# Recognition of an Asp23/Gls24 family protein by a minibinder

An arginine projects from a helix of the target, offering a positive charge at its tip and a hydrocarbon stem beneath. Nearby lie a strand available for backbone pairing and loops bearing a tryptophan and a tyrosine. The target is an Asp23/Gls24 family envelope stress response protein from Nonomuraea, possibly a single domain of it, and the binder has 88 residues. Nothing here is measured: the structures are predictions, and every statement about binding is inferred from them.

Target sequence: MTLTETIEVPAQRQPPDRRGRTEVTDRAAKKIACQVAGEHDDVHEINDRDGLPWTHSSAARVDRDGIGIRLFVTVVYPVPLRAAASRIREHVSREVTRMTGLPVPSVDVMITSVKGPDS

Starting binder: DFTYLSLVDKGYLFEFIARDMPPGSPISKVLTINVLKPGKPPGRVIIEFDKNGNPTIKMDLDPETEKAFKDFMSKKEVKEIIKLLLMP

Initially, the binder's first strand pairs with target Ile111 through the backbones of Tyr4 and Ser6. The end of its second helix meets the target's arginine, Arg82, which also forms a salt bridge with binder Asp20. Each mutant is compared with the template, the best design up to that point.

## 1. T3V

T3V lowers predicted affinity. Binder Thr3, in the first strand, rests against target Arg82, and valine does the same. The side chains are similar in shape, so the loss may reflect the missing hydroxyl, although the contacts do not show its role.

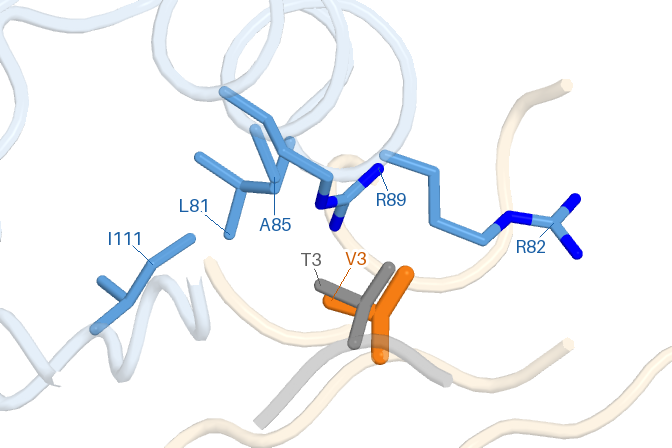
T3V beside target Arg82, Ala85 and Arg89, with the old side chain in gray, the new one in orange and target residues in blue. Dashes in these pictures mark polar contacts in a single prediction; the text goes by what most predictions agree on, which may be fewer bonds.

## 2. L86Y

L86Y is strongly disfavored by the calculation. Binder Leu86, at the end of the second helix, makes a backbone hydrogen bond to target Arg82. Tyrosine loses that bond and only grazes the arginine, perhaps because the larger ring displaces the main chain.

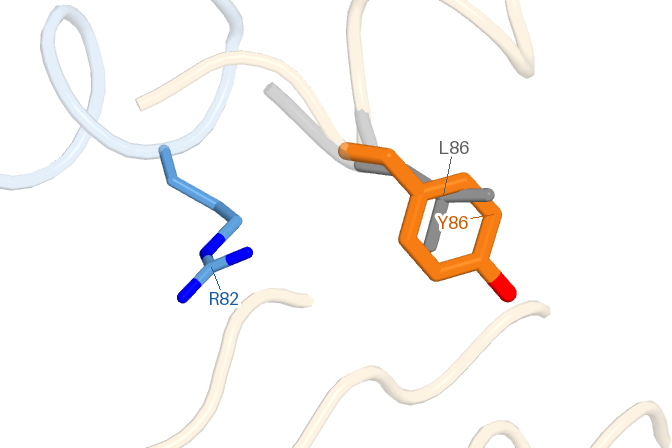
L86Y with target Arg82.

## 3. E77F

With E77F, computed binding goes up. Binder Glu77, in the second helix, has no lasting contact with the target, whereas phenylalanine reaches target Tyr77 and Val114. Binder Ile81 also gains contact with that tyrosine. An aromatic ring probably covers this nonpolar patch better than a carboxylate, which is costly to remove from water. The mutant becomes the template.

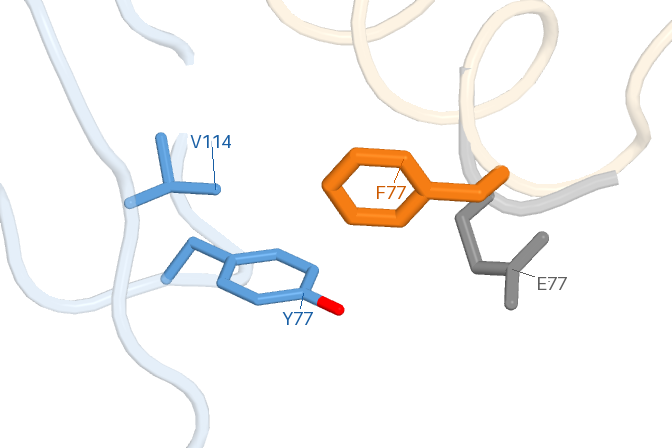
E77F with target Tyr77 and Val114.

## 4. T3V

On the template carrying E77F, T3V underperforms in silico. Valine keeps threonine's contact with target Arg82 and adds one with Ala85, to no benefit. The agreement between the two backgrounds suggests that a small polar residue suits this position better than a purely nonpolar one.

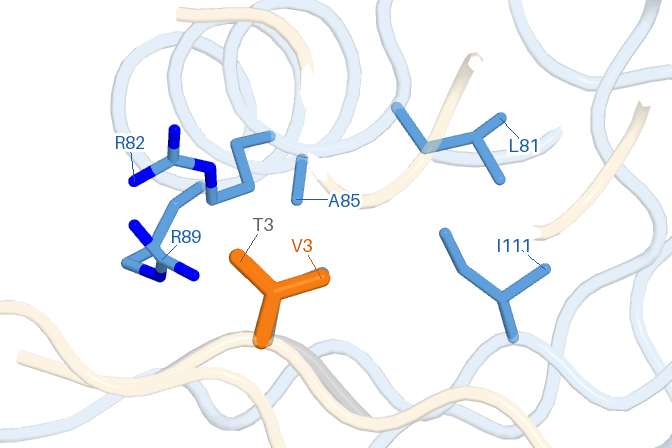
T3V in the E77F background, near target Arg82 and Ala85.

## 5. Y4F

Y4F is predicted to be severely damaging. Like binder Tyr4, phenylalanine lies against target Met110 and shares backbone hydrogen bonding with Ile111. Only the hydroxyl is removed, and the unchanged contacts leave the large penalty unexplained.

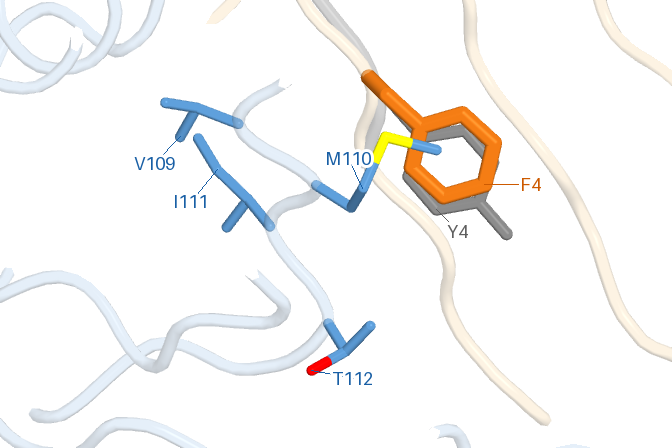
Y4F beside target Met110 and Ile111.

## 6. P88F

Predicted affinity falls sharply with P88F. The binder's terminal residue only brushes target Pro80 and Arg82, whether it is proline or phenylalanine. The contacts offer no explanation, though proline may restrain the tail next to the backbone groups that engage Arg82.

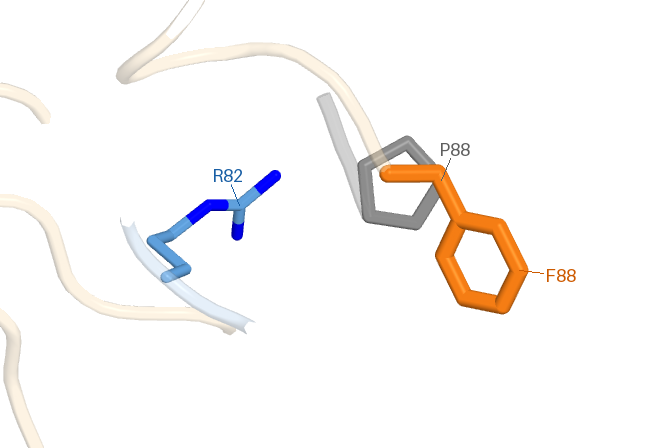
P88F with target Arg82.

## 7. K29L

K29L is predicted to be advantageous. Binder Lys29, in the third strand, holds a positive charge close to target Arg82. Leucine removes the likely repulsion and settles against the arginine, and either effect could contribute. Further away, binder Asp1 gains contact with target Arg89, and binder Phe2 with target Asp108 and Met110. The template now carries E77F + K29L.

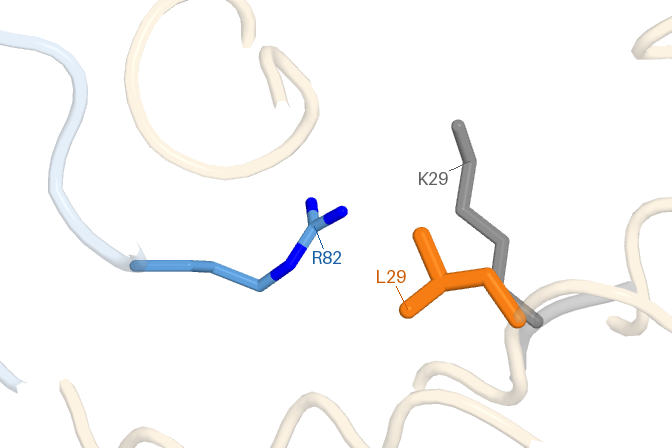
K29L with target Arg82.

## 8. L13Q

L13Q is predicted to be tolerated, with no clear gain or loss. Binder Leu13, in the second strand, leans on target Trp54, but glutamine finds no stable partner. Binder Val8 and Pro38 also lose touch with the tryptophan, so this nonpolar cluster appears to contribute little. The template keeps leucine.

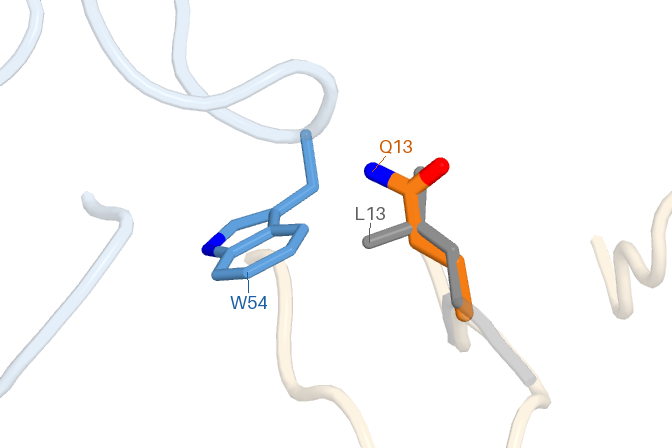
L13Q with target Trp54.

## 9. L5F

Computed binding holds roughly steady with L5F. Both leucine and phenylalanine at this position in the binder's first strand lie against target Ile111. There seems to be room for a larger hydrophobic group but no reward for it, and the mutation is not retained.

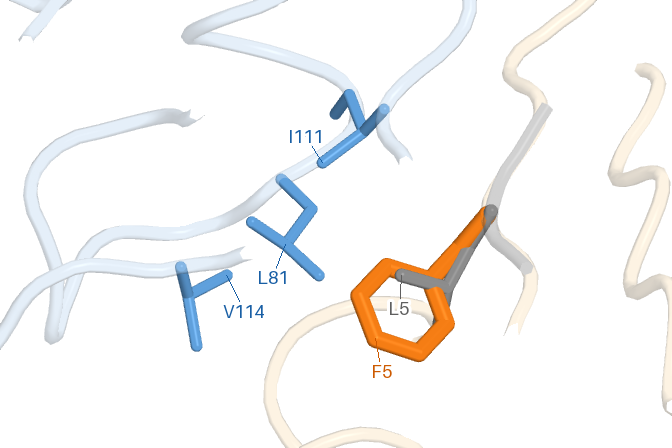
L5F among target Leu81, Ile111 and Val114.

## 10. D1E

D1E performs on a par with the template in silico. Glutamate at the binder's N-terminus preserves aspartate's contact and salt bridge with target Arg89, although binder Phe2 parts from target Met110. Either acid evidently reaches the arginine, and Asp1 stays.

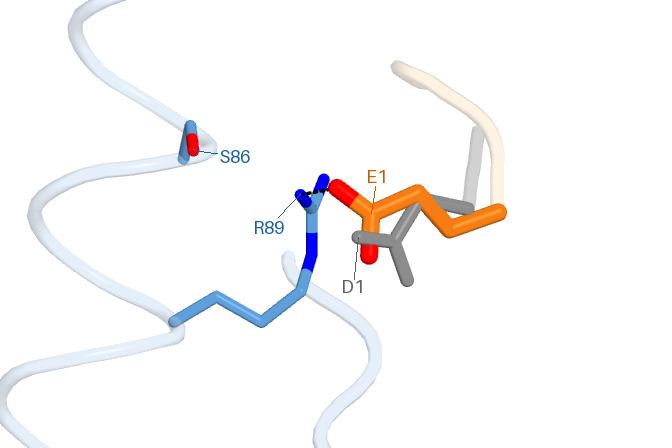
D1E near target Ser86 and Arg89.

## 11. L85D

With L85D, computed binding goes down steeply. Binder Leu85, in the second helix, sits against target Leu81 and makes a backbone hydrogen bond to Arg82. Aspartate keeps both interactions, touches Pro80 and adds a hydrogen bond to the Leu81 backbone, while binder Leu5 also gains contact with Leu81.

The neighbors suffer, however. Binder Leu84 loses its packing and backbone hydrogen bond with target Leu81, and binder Ile81 leaves target Val114. A carboxylate in this hydrophobic setting probably disturbs the seating of the helix more than the new bond can repay.

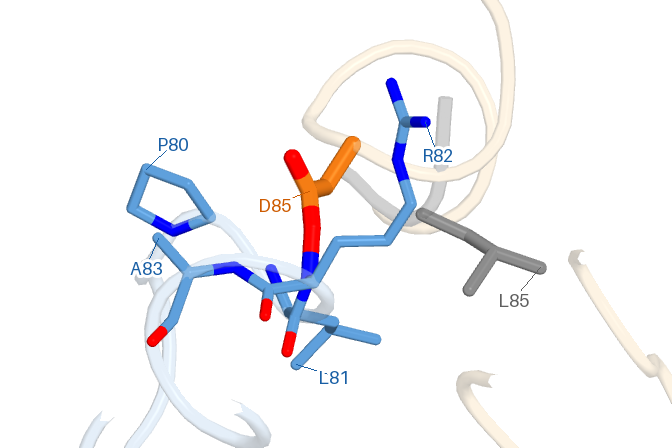
L85D beside target Pro80, Leu81 and Arg82.

## 12. Y4I

Y4I underperforms the template by a wide margin in silico. Isoleucine retains tyrosine's contact with target Met110 and the backbone pairing with Ile111. However, binder Asp1 loses its packing against target Arg89, and binder Phe2 leaves target Asp108 and Met110. Since phenylalanine also fares badly, hydrophobicity alone seems insufficient, and the whole phenolic side chain may be needed.

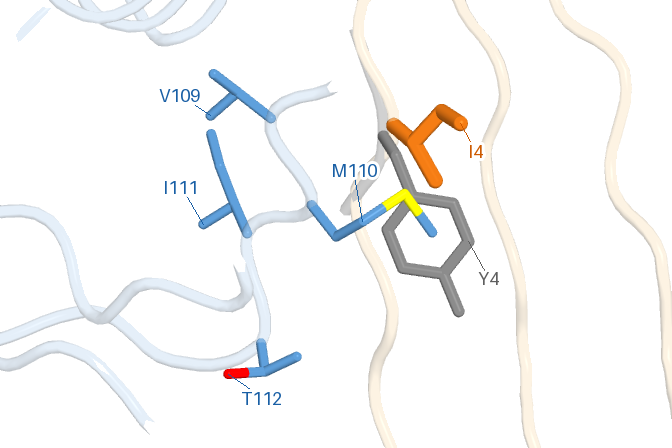
Y4I beside target Met110 and Ile111.

## 13. L13R

L13R leaves predicted affinity about where it was. Arginine can stack on an aromatic ring, but here it makes no persistent contact in place of leucine's with target Trp54. Binder Val8 and Pro38 again release the tryptophan at no apparent cost. The template is unchanged.

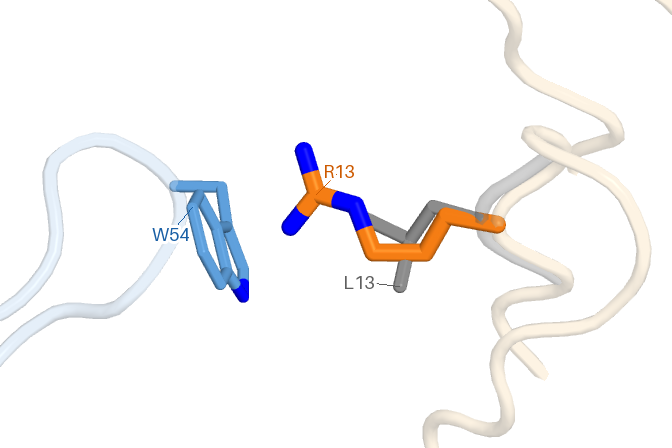
L13R with target Trp54.

## 14. L85E

The calculation heavily disfavors L85E. Binder Leu85 engages target Leu81 and Arg82, but the glutamate mutant yields no reliable bound arrangement, so its contacts cannot be read. Together with L85D, this suggests that a negative charge is unwelcome here despite the nearby arginine.

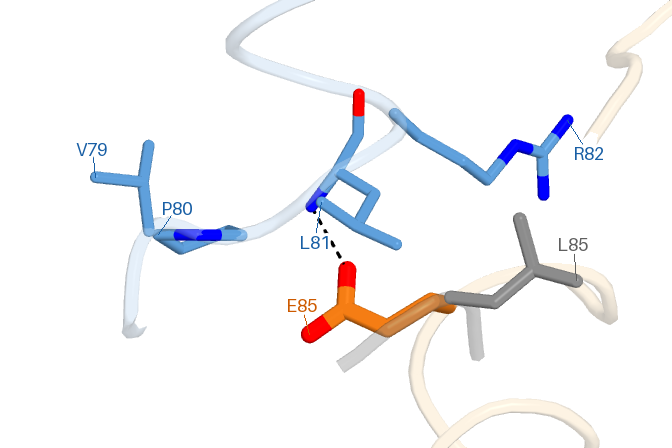
L85E near target Pro80, Leu81 and Arg82.

## 15. M87E

M87E is neither favored nor disfavored by the calculation. In the binder's tail, glutamate reproduces methionine's contact with target Pro80 and its backbone hydrogen bond to Arg82. A main-chain interaction can survive a change of side chain, which may explain the tolerance. Met87 remains in the template.

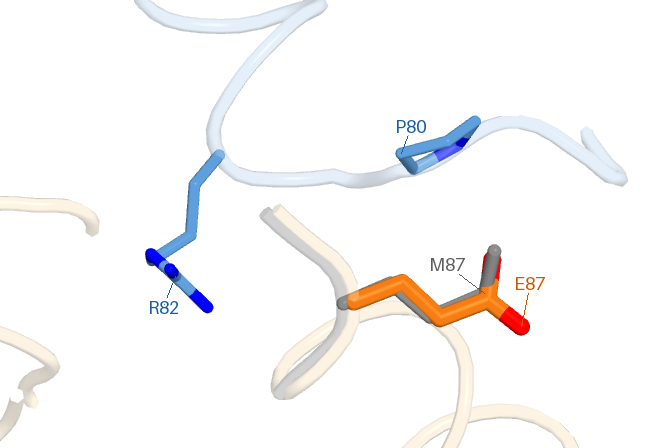
M87E with target Pro80 and Arg82.

## 16. E80D

Computed binding hardly moves with E80D. Binder Glu80, in the second helix, only skims target Tyr77, and the shorter aspartate has no consistent contact. The position appears peripheral, and the mutation is set aside.

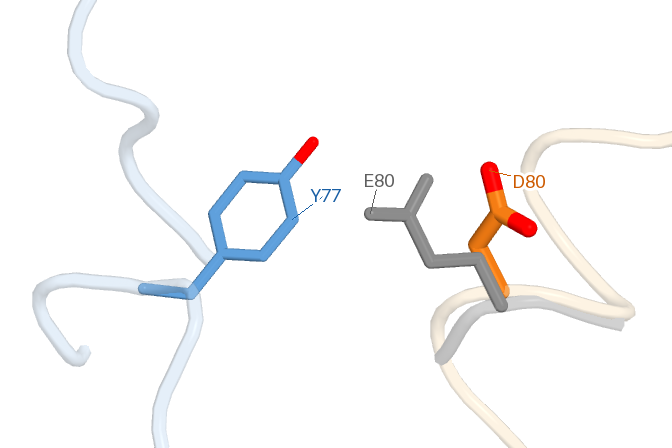
E80D with target Tyr77.

## 17. L13V

L13V is predicted to be neutral. The smaller valine scarcely reaches target Trp54, against which leucine rests, and binder Val8 loses its own contact with the ring. Polar, charged and small nonpolar replacements thus all behave much like Leu13, which is kept.

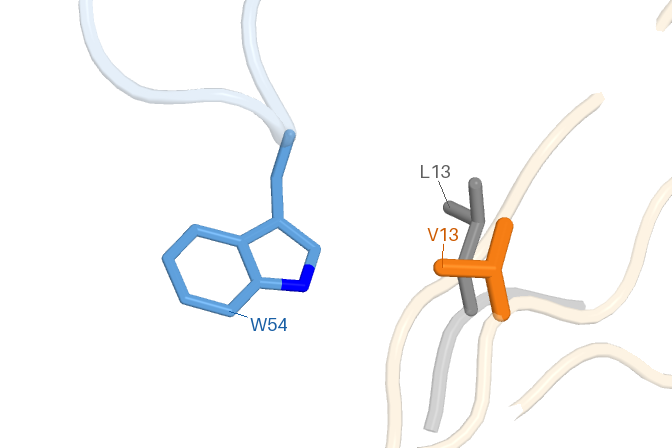
L13V with target Trp54.

## 18. V8E

Predicted affinity rises with V8E. At this position in the binder's first strand, glutamate touches target Trp54 just as valine does, and binder Pro38 gains contact with target Pro53. Glutamate's methylene groups may lie along the ring while its charge stays in water. No new salt bridge or hydrogen bond appears, so the contacts explain the gain only in part. The mutation is carried forward.

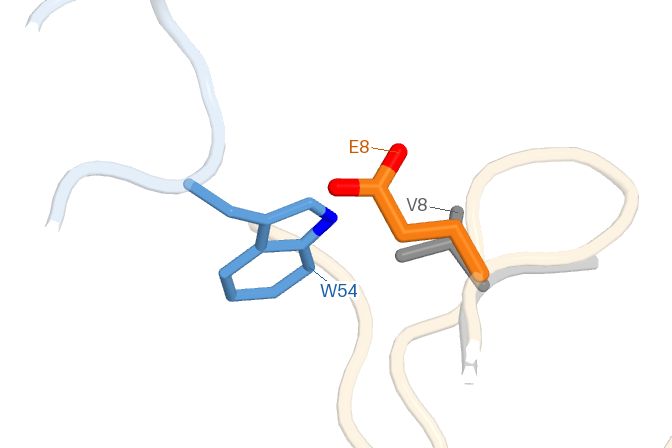
V8E with target Trp54.

## The resulting design

The best design carries V8E + K29L + E77F. It far outperforms the starting binder in silico, and its interface is predicted with confidence.

Final binder: DFTYLSLEDKGYLFEFIARDMPPGSPISLVLTINVLKPGKPPGRVIIEFDKNGNPTIKMDLDPETEKAFKDFMSKKFVKEIIKLLLMP

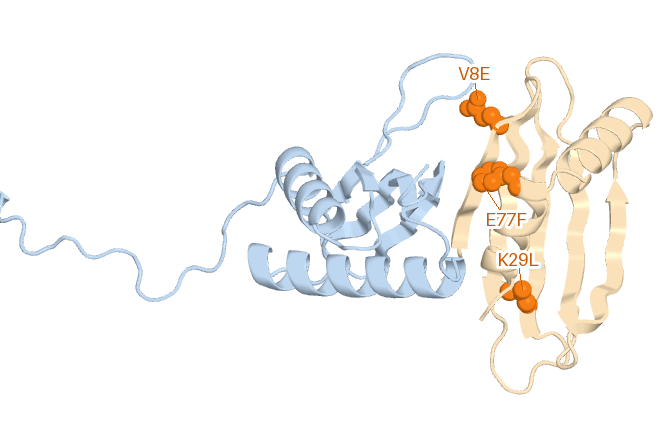
The whole final complex, with the target in pale blue, the binder in pale orange and the side chains that differ from the start as orange spheres.

## What the target asks of a binder

The predictions favor a strand paired with target Ile111 and a hydrophobic helix seated along the target's Tyr77 to Leu81 segment. In the binder's strand, position 4 calls for tyrosine, with phenylalanine and isoleucine both poor substitutes. Position 3 prefers threonine to valine, and position 5 accepts leucine or phenylalanine. Either acid at position 1 pairs with target Arg89.

In the binder's helix, the calculation favors phenylalanine at position 77, which in the final model joins Ile81 against target Val114. Binder Leu84 and Leu85 cover target Leu81, and acids at position 85 are best avoided.

Target Arg82 is held by binder Asp20 and by the backbone of binder residues 85 to 87. The predictions favor leucine over a like charge at position 29, and argue against replacing Leu86 or Pro88 with the aromatic residues tried. Near target Trp54, glutamate is preferred to valine at binder position 8. Binder positions 13, 80 and 87 accept the changes tested, making them the likeliest places for variation without a loss of predicted affinity.